# Substitutions in a minibinder against deoxycytidylate deaminase

A hydrophobic isoleucine sits among lysines and acidic residues on one helix of the target, deoxycytidylate deaminase from Parashewanella. A 65-residue minibinder meets this site with its second and third helices and the loop between them. Every structure and binding outcome described here is computed, not measured.

Target: MLYSWRKPAFRDTETGVYNHTYFIEAFNREWQKHLSKQQGLALLYLRTNIDEIPNMSPVIKKLSSKLKSRLLRNNDLIARHEKGYFTIGVFNVDDYGMKATIQRVTDAIEEVRLDAHHNYNQRFDCKITAGHCMPSICKQSDGLFIKVKKASEKLANQPKKQLEVIYWD

Starting binder: MSDEQRAARAEMRRLLETIAEAERRGLTGSPEYQEARRLFMTLFMRSPGMDDLAEELERRRREAQ

Computed backbone of the complex, before any changes:
Amino acid sequence: MLYSWRKPAFRDTETGVYNHTYFIEAFNREWQKHLSKQQGLALLYLRTNIDEIPNMSPVIKKLSSKLKSRLLRNNDLIARHEKGYFTIGVFNVDDYGMKATIQRVTDAIEEVRLDAHHNYNQRFDCKITAGHCMPSICKQSDGLFIKVKKASEKLANQPKKQLEVIYWD
Amino acid sequence: MSDEQRAARAEMRRLLETIAEAERRGLTGSPEYQEARRLFMTLFMRSPGMDDLAEELERRRREAQ
Repeated sequence: MLYSWRKPAFRDTETGVYNHTYFIEAFNREWQKHLSKQQGLALLYLRTNIDEIPNMSPVIKKLSSKLKSRLLRNNDLIARHEKGYFTIGVFNVDDYGMKATIQRVTDAIEEVRLDAHHNYNQRFDCKITAGHCMPSICKQSDGLFIKVKKASEKLANQPKKQLEVIYWD
Repeated sequence: MSDEQRAARAEMRRLLETIAEAERRGLTGSPEYQEARRLFMTLFMRSPGMDDLAEELERRRREAQ
């Protein structure tokens, strides 16, 4: 592989955030660092209503832009998984730090909701599921992804609820 | 269930067996094991309706401890 540093395999071309495969690998590396340093981390999973709205590309691009501008820490990770799903990795944070990040993400979502309504006459919605963990020897990072995604699927069935927070401690 | 979803389920089952067998044998340092984990999680996170497969993996992990 002569030009691996030039491959677009780690970024989503539409939004410029990481793709799903790179995010999982990068999150696993951070997990190992946090395990060794006894530090907490969080995973945020964002589920949008992209499948319900025609021509959602401008809205998804706006969301990725607003998320990037509101995540101020150098180590924060943002990725797009499938169509309108995003994940965010937040590192060296306690419950307060995770909640502060949730608020910044919520503000970004609201800005996108207003923009979608005003500029495209479309209803944008996005639900947040967040999970906090202190990595330990008996836990694997897969477990946090599993717990957060399962909670997101339950949240998707609750029309008026926009946020679920879980703790794997 | 779409053909794509059916294919994803079939692949996740193969990866689950690879992961669980490696963990049972204590052979978790191999590139093959790490790739199987990445692919399993990639498919899990992309696909709706895969909770049963994730629960099975977690069950096998509990039994191996």

Each mutant is compared with its parent, the best design so far.

## Arg37 to Ile

Problem: Binder Arg37, in helix 2, forms a salt bridge with target Asp142. What happens with isoleucine here?

Solution: Predicted affinity falls, and the parent stays. Ile37 only grazes Asp142, and binder Glu58 loses contact with target Ile146. A short hydrocarbon probably cannot replace the charge pairing.

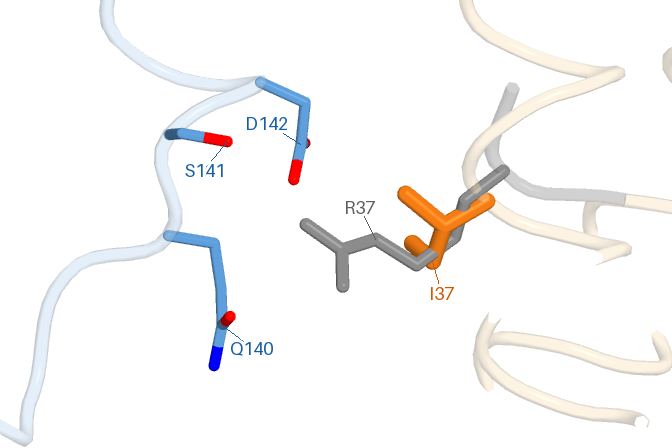
Arg37 to Ile near target Gln140, Ser141 and Asp142, with the old side chain gray, the new one orange and target residues blue. In every panel, a dashed line is a polar contact in that particular model; the text goes by what most predictions agree on, which may be fewer bonds.

## Tyr33 to Asp and Glu58 to Leu

Problem: Binder Tyr33, in helix 2, brushes target Gln140, while Glu58, in helix 3, rests against target Ile146. How do aspartate and leucine compare?

Solution: The mutant is predicted to bind far more weakly and is dropped. Asp33 makes no lasting contact, while Leu58 still meets Ile146. Added negative charge near an acidic patch may be responsible, but this mutant cannot separate the substitutions.

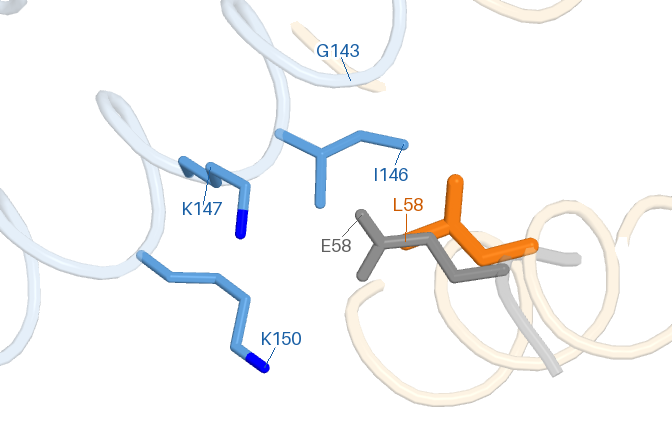
Glu58 to Leu beside target Ile146, Lys147 and Lys150.

## Phe44 to Arg

Problem: Binder Phe44, in helix 2, lies against target Ile146 and Lys149, with a backbone hydrogen bond to the latter. What does arginine do?

Solution: Predicted affinity falls sharply, so Phe44 stays. The mutant cannot be placed reliably on the target. Plausibly, a positive charge suits neither the isoleucine nor the surrounding lysines.

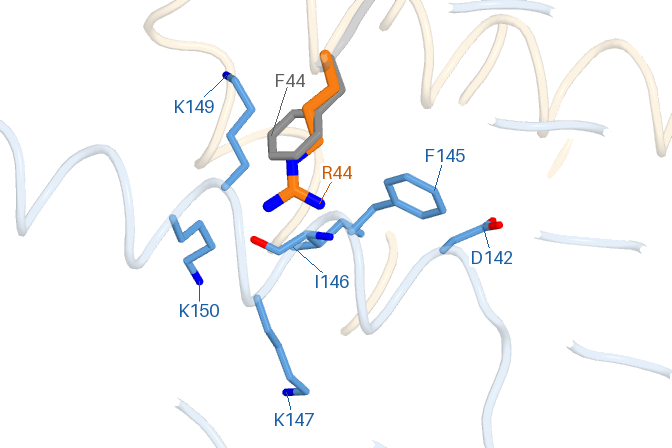
Phe44 to Arg, laid onto the parent's pose, near target Ile146 and Lys149.

## Asp51 to Asn

Problem: Binder Asp51, in helix 3, touches target Lys150 and lies near target Glu153. What follows when it becomes asparagine?

Solution: Predicted affinity rises, and this mutant becomes the parent. Asn51 still touches Lys150 and now hydrogen-bonds to Glu153, while binder Arg38 gains a salt bridge with target Glu25. The neutral amide likely turns repulsion between carboxylates into a favorable contact.

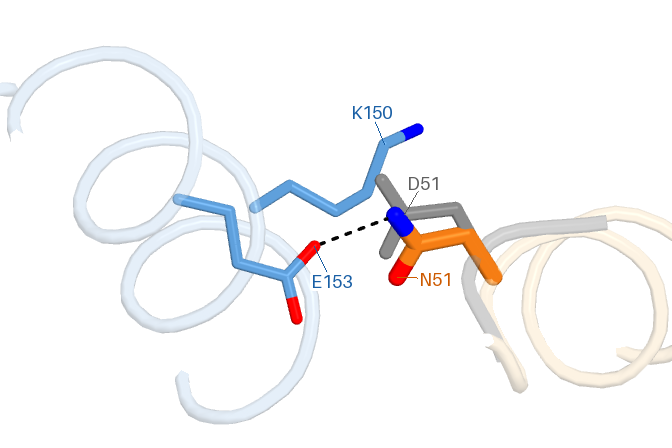
Asp51 to Asn with target Lys150 and Glu153.

## Arg46 to Ala

Problem: Binder Arg46, in helix 2, leans on target His20 and pairs with target Glu82. How does alanine fare?

Solution: Predicted affinity is about unchanged, and the parent is kept. Ala46 still touches His20, but the salt bridge goes, as does binder Glu55's packing against target Lys150. The bridge apparently adds little, as is common for solvent-exposed charge pairs.

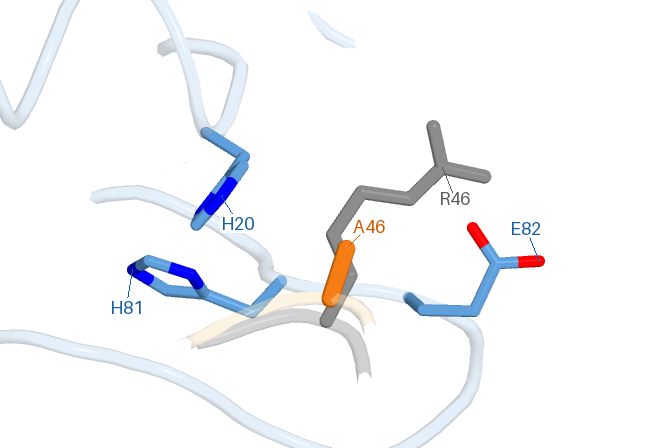
Arg46 to Ala with target His20, His81 and Glu82.

## Met41 to Ile

Problem: Binder Met41, in helix 2, sits among target Ile24, Asp142, Phe145 and Ile146. What is the effect of isoleucine?

Solution: The mutant is predicted to bind far more tightly and is carried forward. Ile41 has the same neighbours, while binder Arg37 gains contact with target Gln140 and binder Glu58 leaves Ile146. These contacts alone do not explain so large a gain. The branched, less flexible side chain may fit this mostly hydrophobic patch with less loss of freedom.

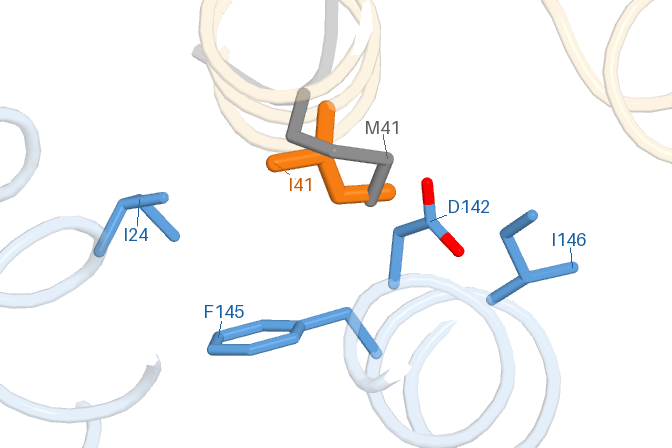
Met41 to Ile among target Ile24, Asp142, Phe145 and Ile146.

## Arg37 to Leu

Problem: Binder Arg37 now touches target Gln140, hydrogen-bonds to Ser141 and pairs with Asp142. How does leucine compare?

Solution: Predicted affinity falls steeply, and Arg37 is retained. Leu37 merely rests against Asp142. Binder Arg61 loses its hold on Gln140, although binder Tyr33 gains a hydrogen bond there. Together with the isoleucine mutant at 37, this suggests that the position needs arginine's reach and polar tip.

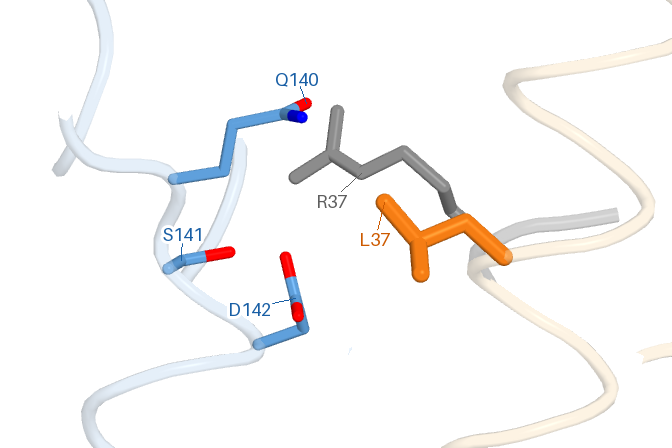
Arg37 to Leu with target Gln140, Ser141 and Asp142.

## Pro48 to Tyr

Problem: Pro48, in the binder's loop, has no consistent contact with the target. What does tyrosine change?

Solution: Predicted binding is much weaker, and the parent stays. The binder adopts a different pose, where Tyr48 hydrogen-bonds to target Gln103 and Thr106 and touches Leu163. Proline may shape the loop for the original pose, so new contacts need not mean improvement.

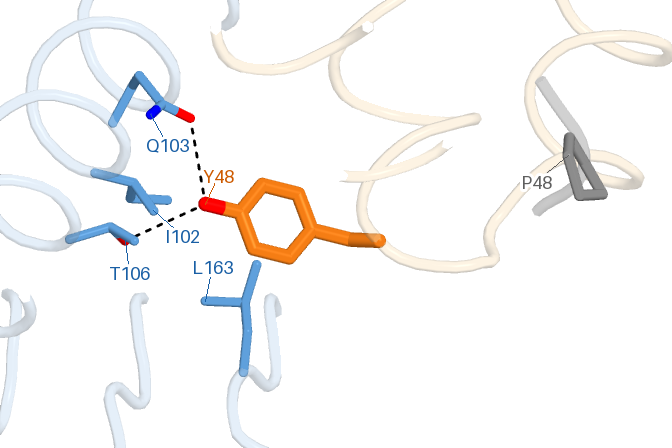
Pro48 to Tyr, with the old binder laid onto the new pose, near target Gln103, Thr106 and Leu163.

## Arg38 to Leu and Arg61 to Leu

Problem: Binder Arg38, in helix 2, pairs with target Glu25. Binder Arg61, in helix 3, pairs with target Asp142 and hydrogen-bonds to Gln140. What if both become leucine?

Solution: Predicted affinity holds roughly level, and the mutant is set aside. Leu38 lies against target Ile24 and Glu25, and Leu61 against Gln140 and Asp142. Other contacts shift, including a regained bridge from binder Arg46 to target Glu82. These gains may offset the lost polar bonds.

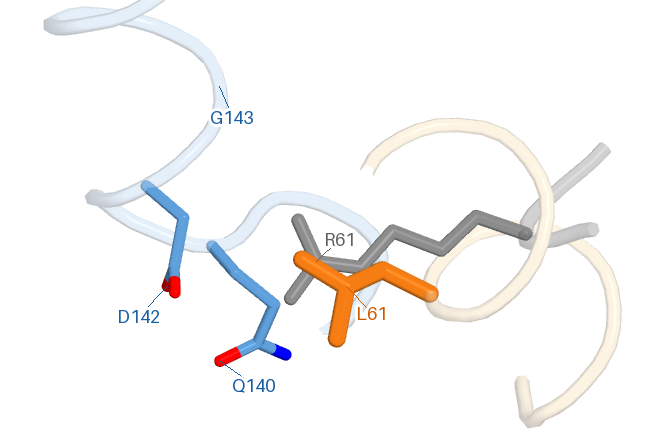
Arg61 to Leu with target Gln140, Asp142 and Gly143.

## Tyr33 to Phe

Problem: Binder Tyr33 makes only glancing contact with target Gln140. What happens without its hydroxyl?

Solution: The mutant is predicted to bind more weakly, so Tyr33 stays. Phe33 has no stable target contact, and binder Arg61 loses its hydrogen bond to Gln140, though binder Glu58 returns to target Ile146. The hydroxyl may help organize this polar edge.

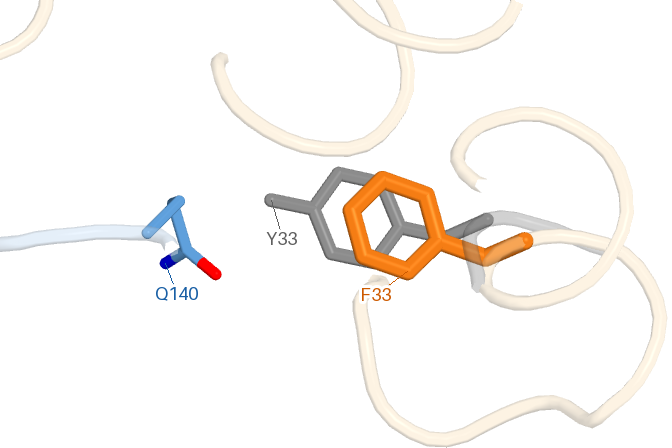
Tyr33 to Phe near target Gln140.

## Ile41 to Met and Ala54 to Arg

Problem: Binder Ile41 contacts target Ile24, Asp142, Phe145 and Ile146, and binder Ala54, in helix 3, also meets Ile146. How do methionine and arginine fare together?

Solution: There is a large fall in predicted affinity, and the parent is kept. No dependable pose emerges. Methionine reverses an earlier gain and arginine may crowd Ile146, but their shares are unknown.

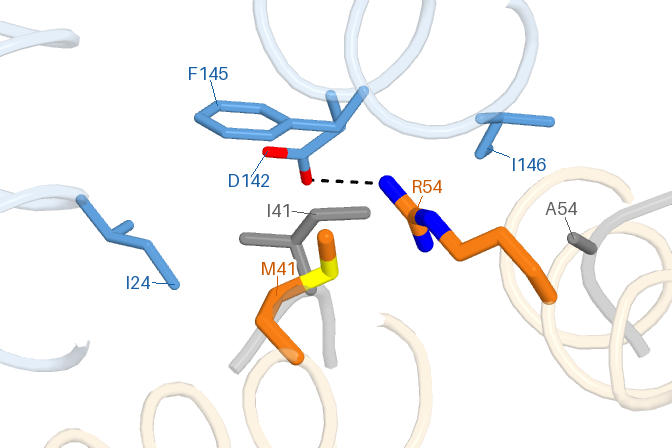
Ile41 to Met and Ala54 to Arg with target Ile24, Asp142, Phe145 and Ile146.

## Arg38 to Leu and Phe44 to Tyr

Problem: Binder Arg38 pairs with target Glu25, and binder Phe44 covers target Ile146 and Lys149. What do leucine and tyrosine bring?

Solution: The mutant is predicted to bind more tightly and becomes the parent. Leu38 rests on target Glu25 and Asn28, and Tyr44 preserves phenylalanine's contacts. Binder Arg37 gains a hydrogen bond to Asn28, while binder Arg61 loses one to target Gln140. Helix 2 may sit more snugly, but neither substitution can take the credit alone.

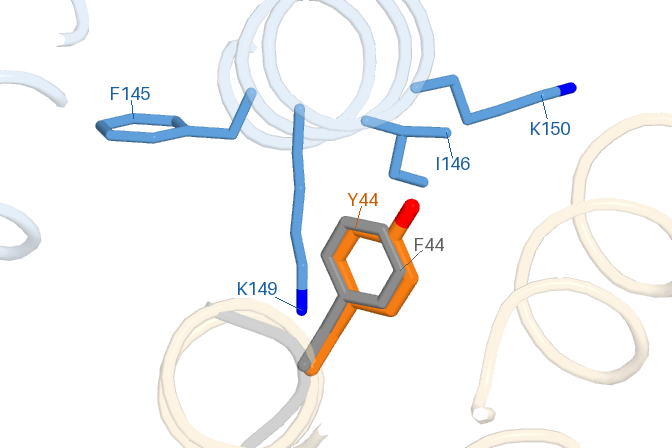
Phe44 to Tyr with target Phe145, Ile146, Lys149 and Lys150.

## Ser47 to Met

Problem: Ser47, in the binder's loop, makes a backbone hydrogen bond with target Lys149. What does methionine do here?

Solution: Predicted affinity hardly moves, and Ser47 stays. The bond survives, presumably because it does not depend on the side chain. Binder Ala8 and Leu43 newly touch target Trp5, and binder Leu39 touches target Arg6, without evident benefit.

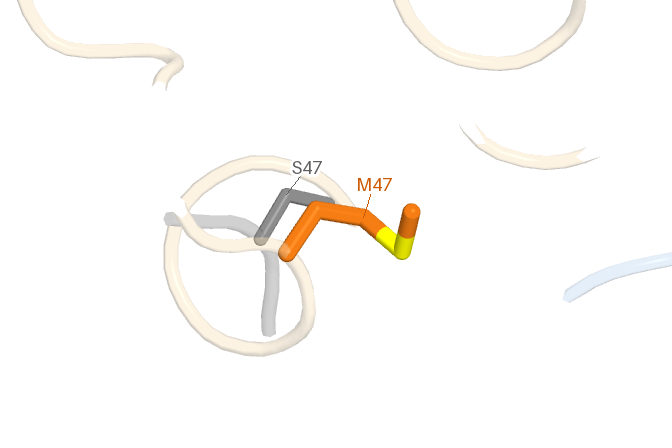
Ser47 to Met, with no target residue close enough to be drawn.

## Glu58 to Leu

Problem: In this parent, binder Glu58 forms salt bridges with target Lys147 and Lys150. How does leucine alone compare?

Solution: Predicted binding is about the same, and Glu58 is kept. Leu58 settles on target Ile146, and binder Gln65 reaches target Cys138. Hydrophobic contact seems to balance the lost bridges. This points toward Tyr33 to Asp as the cause of the earlier double mutant's fall, although the parents differ.

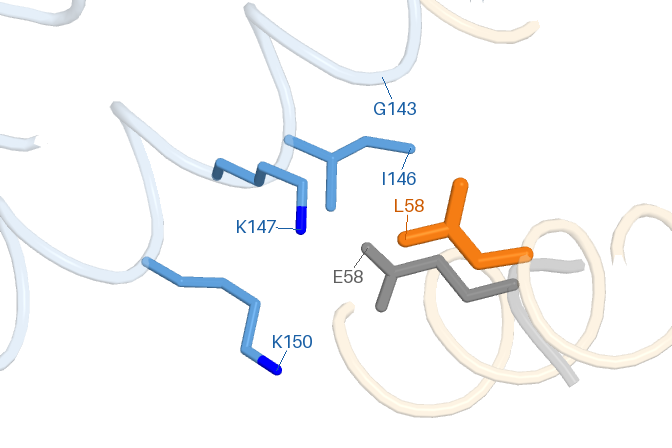
Glu58 to Leu with target Gly143, Ile146, Lys147 and Lys150.

## Glu58 to Trp

Problem: Binder Glu58 still pairs with target Lys147 and Lys150. What happens with tryptophan?

Solution: Predicted affinity falls, and the parent stays. Trp58 touches target Gly143, Ile146, Lys147 and Trp168, and binder Tyr33 gains a hydrogen bond to target Gln140. Since leucine is tolerated, an awkward fit of the bulky ring is a likelier cause than lost charge alone.

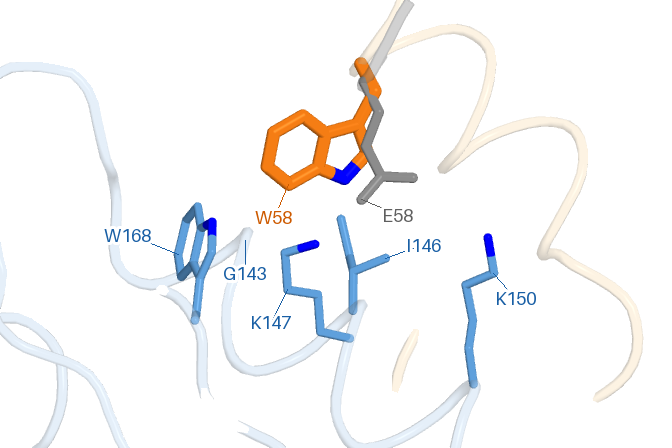
Glu58 to Trp with target Gly143, Ile146, Lys147, Lys150 and Trp168.

## Thr42 to Ser and Ser47 to Thr

Problem: Binder Thr42, in helix 2, skims target His20, Thr21 and Ile24, and binder Ser47 has its backbone bond to target Lys149. What if the two swap side chains?

Solution: Predicted affinity is essentially level, and the parent remains. Ser42 and binder Arg46 hydrogen-bond to His20, Thr47 keeps the backbone bond, and binder Leu38 reaches Ile24. The new hydrogen bonds may simply replace bonds to water.

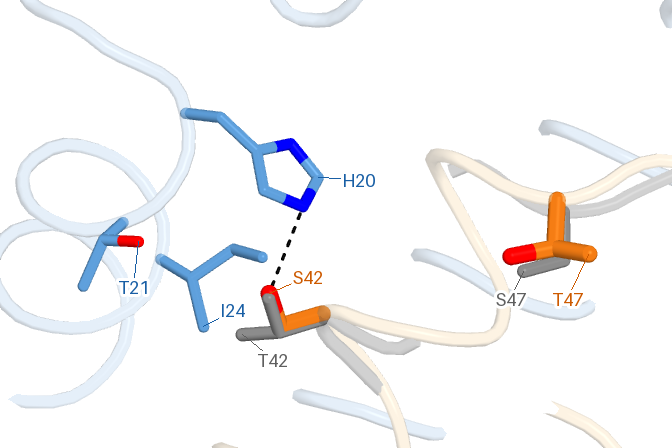
Thr42 to Ser and Ser47 to Thr with target His20, Thr21 and Ile24.

## What this target wants from a binder

The best design carries Arg38 to Leu, Met41 to Ile, Phe44 to Tyr and Asp51 to Asn. It is predicted to bind far more tightly than the start, with a confidently modelled interface.

Final binder: MSDEQRAARAEMRRLLETIAEAERRGLTGSPEYQEARLLFITLYMRSPGMNDLAEELERRRREAQ

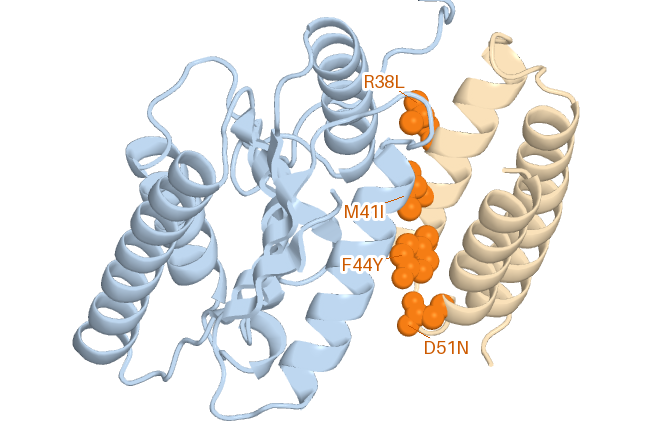
The final complex, with the target pale blue, the binder pale orange and side chains that differ from the start as orange spheres.

The predictions favor a hydrophobic centre over target Ile24, Phe145 and Ile146, built from isoleucine at binder position 41, an aromatic ring at 44 and probably a small residue at 54. Binder Met45, never varied, extends this centre toward target Tyr45 and His81.

Around it, they favor binder Arg37 facing target Asp142, a neutral amide at 51 facing target Glu153, tyrosine at 33 and proline at 48. Leucine at 38 is favored in company with Tyr44, and position 58 accepts glutamate or leucine. Binder positions 42, 46 and 47 tolerate the substitutions tried.

The predictions argue against aliphatic residues at 37, arginine at 44, negative charge at 51 and tryptophan at 58.